# Mutations in a minibinder against a Planctomycetia putative acyltransferase

The target is a putative acyltransferase from Planctomycetia, or possibly one domain of it.

Target sequence: MEVTIRKAVAKDAVSIWEIRNASIRAQCAGYYSDKDVAIWTDGVPTERFVQSVVDKWHVAVVARAIVGTGVIDCLTGHIDGVFVSPDLMGHGIGTAMMRHLQEIAARCGLENLSLDSTLNAAAFYRKCGFTGERISQYHSPRGISLACIPMVKRVDSAGYSETH

Starting binder sequence: GVKKFDTSHLSPKNQERHEILVERFMALNERLGKTEDPVKRKRIKQAQANAMDSLRRIGASKEALDYLKKEYKKVAGDDLF

Here is the predicted structure of the unmutated complex.
Amino acid sequence: MEVTIRKAVAKDAVSIWEIRNASIRAQCAGYYSDKDVAIWTDGVPTERFVQSVVDKWHVAVVARAIVGTGVIDCLTGHIDGVFVSPDLMGHGIGTAMMRHLQEIAARCGLENLSLDSTLNAAAFYRKCGFTGERISQYHSPRGISLACIPMVKRVDSAGYSETH
Amino acid sequence: GVKKFDTSHLSPKNQERHEILVERFMALNERLGKTEDPVKRKRIKQAQANAMDSLRRIGASKEALDYLKKEYKKVAGDDLF
Repeated sequence: MEVTIRKAVAKDAVSIWEIRNASIRAQCAGYYSDKDVAIWTDGVPTERFVQSVVDKWHVAVVARAIVGTGVIDCLTGHIDGVFVSPDLMGHGIGTAMMRHLQEIAARCGLENLSLDSTLNAAAFYRKCGFTGERISQYHSPRGISLACIPMVKRVDSAGYSETH
Repeated sequence: GVKKFDTSHLSPKNQERHEILVERFMALNERLGKTEDPVKRKRIKQAQANAMDSLRRIGASKEALDYLKKEYKKVAGDDLF
């Protein structure tokens, strides 16, 4: 299976939103209440979401279909998520996306990456080299509170050639 | 314009690093002034603290560090450290 990762464009926003929601519903069930998951996945892409897509999101493509997505902020080094279509989980797409985001971070000159993992995803991020054990709360503007695990990873000397 | 600091005491590599870190710090400071969400504000402040730590490690002058702390305080209303 050949996976291509590229920067997202505005017309990808609907597909990204749908994959994000499908991944949340499939992966977060059993860790969070059905009510919270419903609120978290409710609605349609806003103009603000489309702008974020253009600015910070990347997509994984297989056979011309978007099957995964990931997002990084190059000023803060914060990753708001990595999402994979439930039908294609376990095929290394999430790992490939994370590797791509880390390459971007290096080019941006970042020394530190951060994320707030859902409880179900912490094992995946630990395999990617992130650390963090403390359970905290993410308070959504939509009025839900979700348990999360803040995690960090130090990256190599960013923005320059590896050692000389 | 952006304030420039004397970095002649730093290696050429660290002079470039210093410039990148100062630019990032000031871009984050501008974003902080436009951000009301407490979670996002905390994330920005942590990134500014990280940039400040990196500047200290490469040997940035007290003048440069004090300038950045002062600019942060104007926007945040608290001390970075």

Every structure and binding outcome below comes from computation, not from laboratory measurement.

## K13I

Mutating the starting binder with K13I sharply decreases predicted affinity. K13, in helix 1, has no consistent contact with the target, and the mutant cannot be placed on the target reliably. The contacts do not explain this loss, and the starting design remains the current lead.

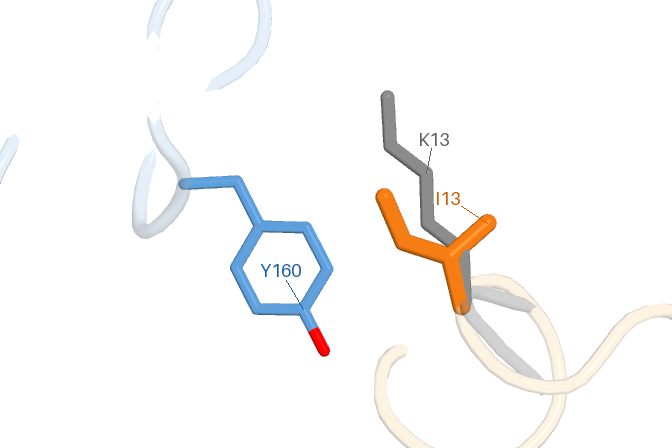
K13I is overlaid on the earlier design near target Y160, with the old side chain in gray, the new one in orange and target residues in blue. Throughout, dashed lines are the polar contacts of just the one model drawn; only those that persist from model to model count as bonds in the text.

## R17I/R31S

Predicted affinity falls steeply with R17I/R31S. In the current lead, these helix 1 arginines form salt bridges, R17 with target E111 and R31 with target D73, and R31 also rests against target L75. Neither replacement carries a charge, and no dependable binding mode emerges. The lost charge pairs are a likely cause, though their shares cannot be separated.

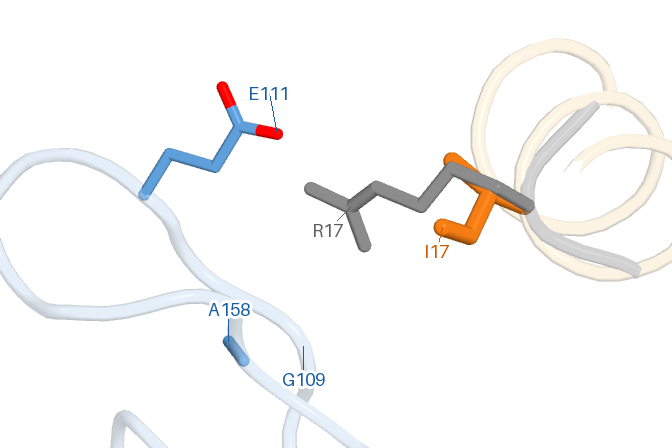
R17I is overlaid on the earlier design, with target G109, E111 and A158.

## L28M

L28M decreases predicted affinity. L28 in helix 1 lies against target L75, and the longer methionine also reaches target T76. Binder R24 gains hydrogen bonds to the backbone of target C74 and L75 but loses its bond to target G109, while binder R43 gains a salt bridge with target D80. The added contacts bring no net benefit, perhaps because flexible methionine fits less well than branched leucine. L28 is retained.

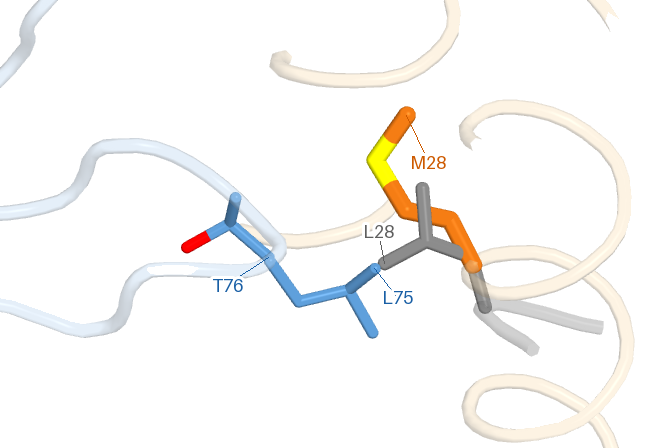
L28M is shown with target L75 and T76.

## R31K

R31K produces a large decrease in predicted affinity. Lysine keeps the positive charge that pairs with target D73, yet the model finds no reliable complex. Charge alone therefore seems insufficient. Arginine's longer reach and flat guanidinium group may be what lets it engage D73 while lying against target L75.

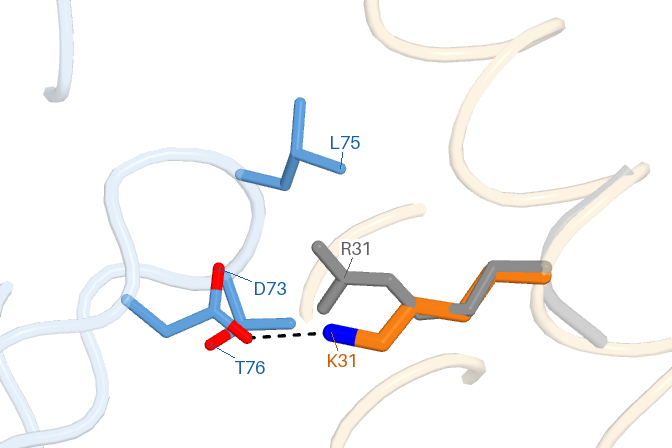
R31K is shown with target D73, L75 and T76.

## K13I/R31N

With K13I/R31N, predicted affinity again drops sharply, and the binder's placement is uncertain. Asparagine is short and neutral, so it cannot reproduce the salt bridge from R31 to target D73. However, K13I causes a large loss by itself, so this design says little about R31N alone.

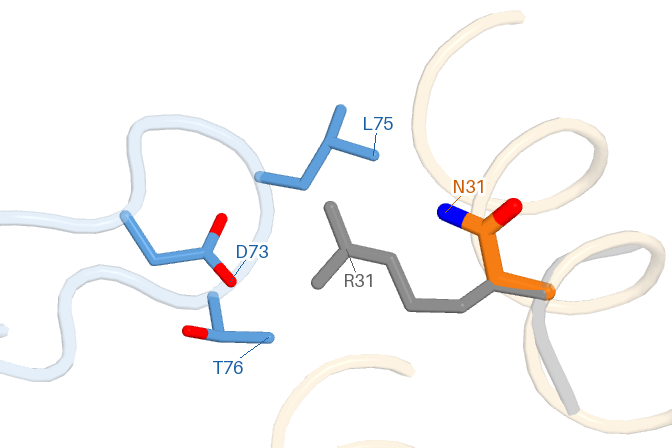
R31N is overlaid on the earlier design, with target D73, L75 and T76.

## R31Y/R57Y

The R31Y/R57Y design shows a large decrease in predicted affinity. R57, in helix 2, forms a salt bridge with target E111 but also sits near the positively charged target R154. Tyrosine would relieve that repulsion, but the two mutations remove the charges that pair with target D73 and E111. No trustworthy complex is obtained, and neither mutation can be singled out. The starting design is still the current lead.

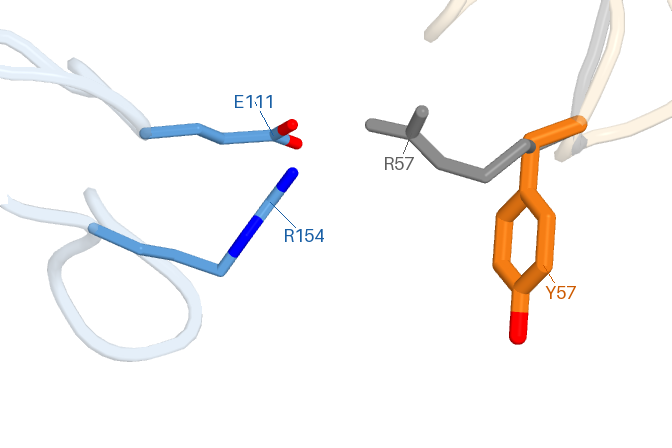
R57Y is overlaid on the earlier design, with target E111 and R154.

## L21N

Predicted affinity increases greatly with L21N. L21 in helix 1 has no persistent target contact, whereas asparagine just grazes target E111. Binder R24 adds hydrogen bonds to the backbone of target C74 and L75, and binder R43 adds a salt bridge with target D80. These gains also appear with L28M, but here R24 keeps its bond to target G109. A small polar residue may suit the acidic neighborhood better and let the helices settle. This design becomes the current lead.

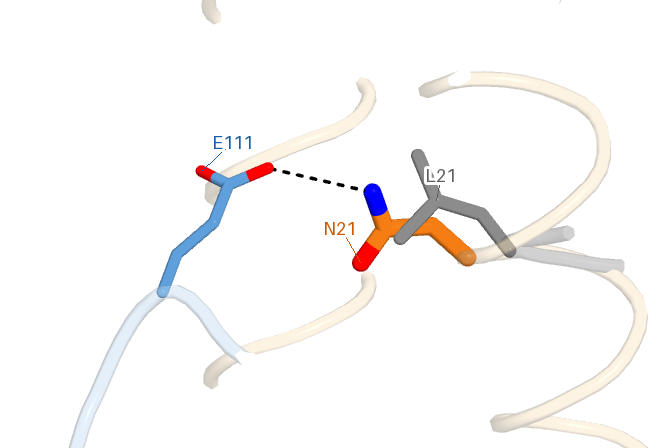
L21N is shown with target E111.

## N50F

N50F increases predicted affinity further. N50 in helix 2 sits against target N112, and phenylalanine keeps that contact while extending to target V152. The ring plausibly covers more of these strand residues, including the nonpolar valine. Elsewhere, binder L28 gains contact with target T76, and binder Q46 forms a hydrogen bond to target S114. The current lead now carries L21N/N50F.

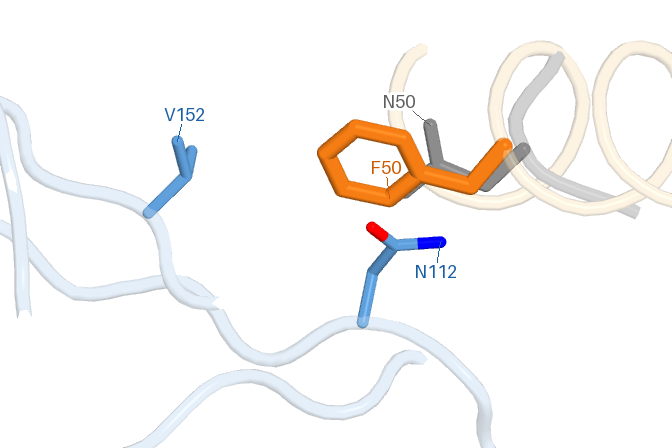
N50F is shown with target N112 and V152.

## N14D/R24K

N14D/R24K decreases predicted affinity substantially. In helix 1, N14 only brushes target Y160, and aspartate loses that contact. R24 hydrogen-bonds to the backbone of target C74, L75, C108 and G109. Lysine keeps the bonds to C74 and C108 and the contact with target L110, but not the bonds to L75 and G109. Arginine's broader spread of hydrogen-bond donors probably suits this site better, although N14D may share responsibility. Neither mutation is kept.

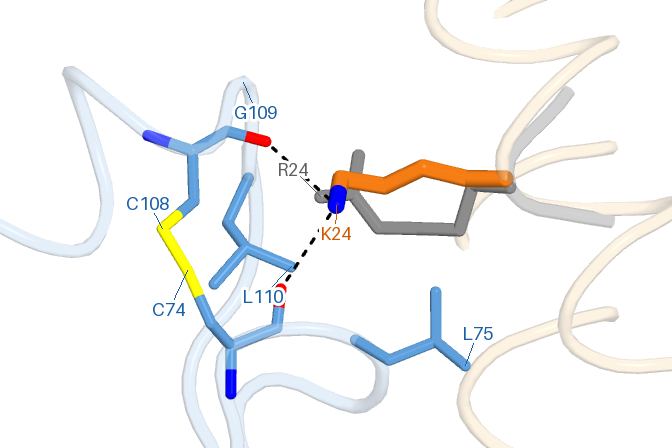
R24K is shown with target C74, L75, C108, G109 and L110.

## I20M/R43F

A steep fall in predicted affinity follows I20M/R43F. I20 in helix 1 rests on target G109, which methionine hardly reaches. R43 in helix 2 hydrogen-bonds to target H78 and forms salt bridges with target D80 and D116. Phenylalanine lies against H78 and D116 but supplies none of these polar interactions. Binder K42 picks up a salt bridge with D116, while binder R24 loses its bond to G109. Placing a nonpolar ring by acidic residues is a plausible cost, but the two mutations are not tested separately.

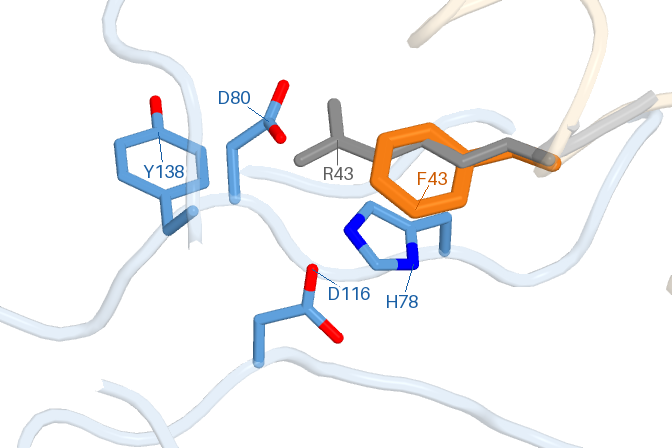
R43F is shown with target H78, D80, D116 and Y138.

## R31K/F50G

Predicted affinity decreases sharply for R31K/F50G, and no binding mode is well supported. Glycine removes the ring that covers target N112 and V152 and may also loosen helix 2. Because R31K alone causes a large loss in the starting design, the effect of F50G is unresolved. The current lead is unchanged.

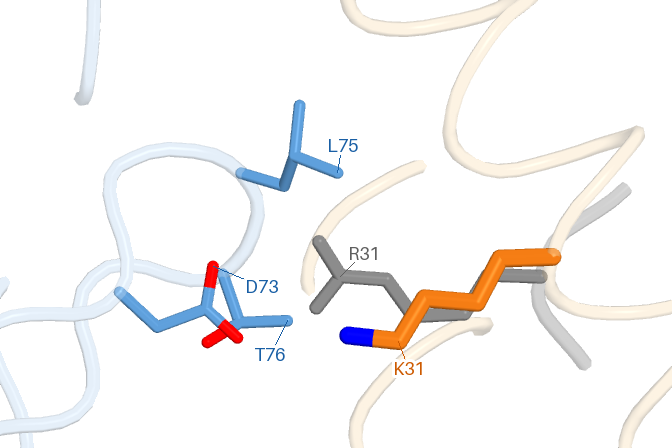
R31K is shown with target D73, L75 and T76.

## E16K/D79N

E16K/D79N increases predicted affinity. Neither binder position, 16 in helix 1 or 79 in a loop, contacts the target consistently before or after mutation, so the contacts do not account for the gain. Both mutations make the binder more positive, which might favor the acidic residues at this site, but that is conjecture. They join L21N/N50F in the current lead.

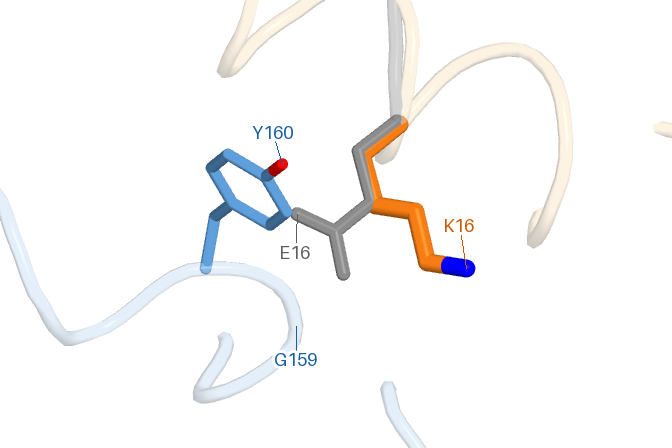
E16K is shown with target G159 and Y160.

## F50V

F50V brings a large decrease in predicted affinity. In the current lead, F50 lies against target N112, which the shorter valine scarcely meets. Binder N21 loses a hydrogen bond to target E111, and binder L28 and V39 lose contact with target T76 and Y138, respectively. Binder R17 gains contact with target Y160. Hydrophobicity alone appears insufficient at position 50, where the ring's size may help seat both helices. F50 is retained.

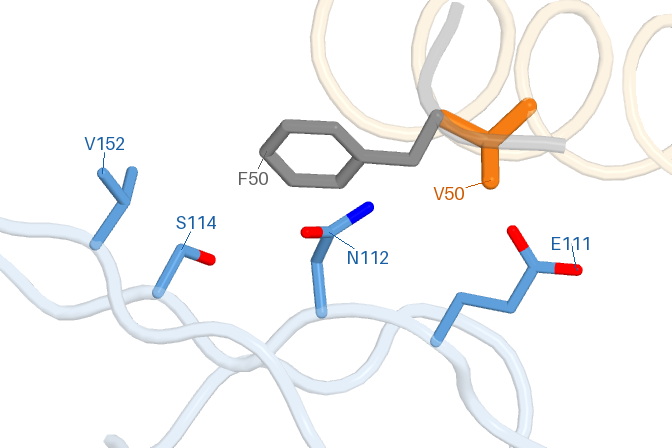
F50V is shown with target E111, N112, S114 and V152.

## Q46L

Predicted affinity decreases with Q46L. The amide of Q46, in helix 2, hydrogen-bonds to target S114. Leucine cannot form that side-chain bond and makes only marginal contact with the serine, which likely explains the loss.

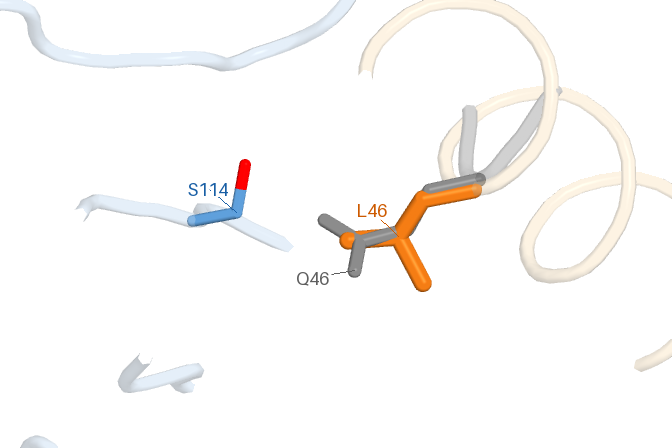
Q46L is shown with target S114.

## I20A/Q46I

I20A/Q46I decreases predicted affinity markedly and leaves the complex poorly defined. Alanine shortens the side chain resting on target G109, and isoleucine removes the amide that bonds to target S114. The result agrees with Q46L, but either mutation could drive the larger loss. Neither is kept.

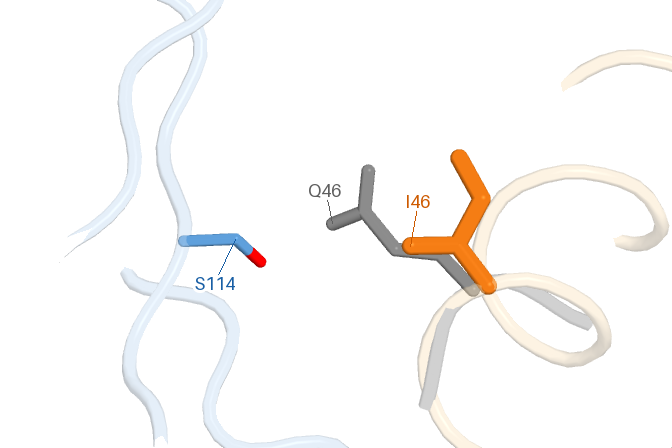
Q46I is overlaid on the earlier design, with target S114.

## Final design

The best design carries E16K/L21N/N50F/D79N. Its predicted affinity is far higher than that of the starting binder, and its interface is modelled with confidence.

Final binder sequence: GVKKFDTSHLSPKNQKRHEINVERFMALNERLGKTEDPVKRKRIKQAQAFAMDSLRRIGASKEALDYLKKEYKKVAGDNLF

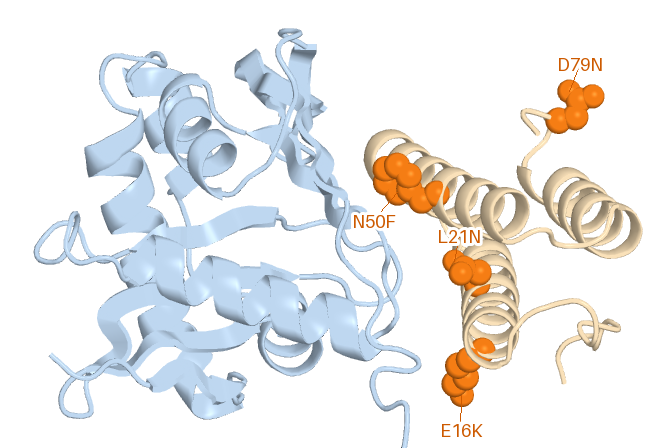
The final complex is shown with the target in pale blue, the binder in pale orange and the side chains that differ from the start as orange spheres.

## What the predictions favor

The predictions favor arginines at the target's acidic and backbone sites. Binder R31 pairs with target D73, and even lysine substitutes poorly. Binder R24 bonds to the backbone of target C74, L75, C108 and G109, binder R43 engages target H78, D80 and D116, and binder R17 pairs with target E111. Evidence for those three arginines comes only from paired mutations.

Around these anchors, the models favor asparagine at binder position 21 beside target E111, glutamine at 46 for target S114, and a large aromatic ring at 50 over target N112. Leucine is preferred to methionine at 28, against target L75 and T76, and isoleucine at 20 is worth keeping against target G109, though it is never changed alone. Away from direct contacts, K13 and the K16/N79 pair are favored for unclear reasons.

The predictions argue against replacing the anchoring arginines, putting a nonpolar residue at 46, shrinking position 50 to valine, or assuming that a residue without target contacts is free to change.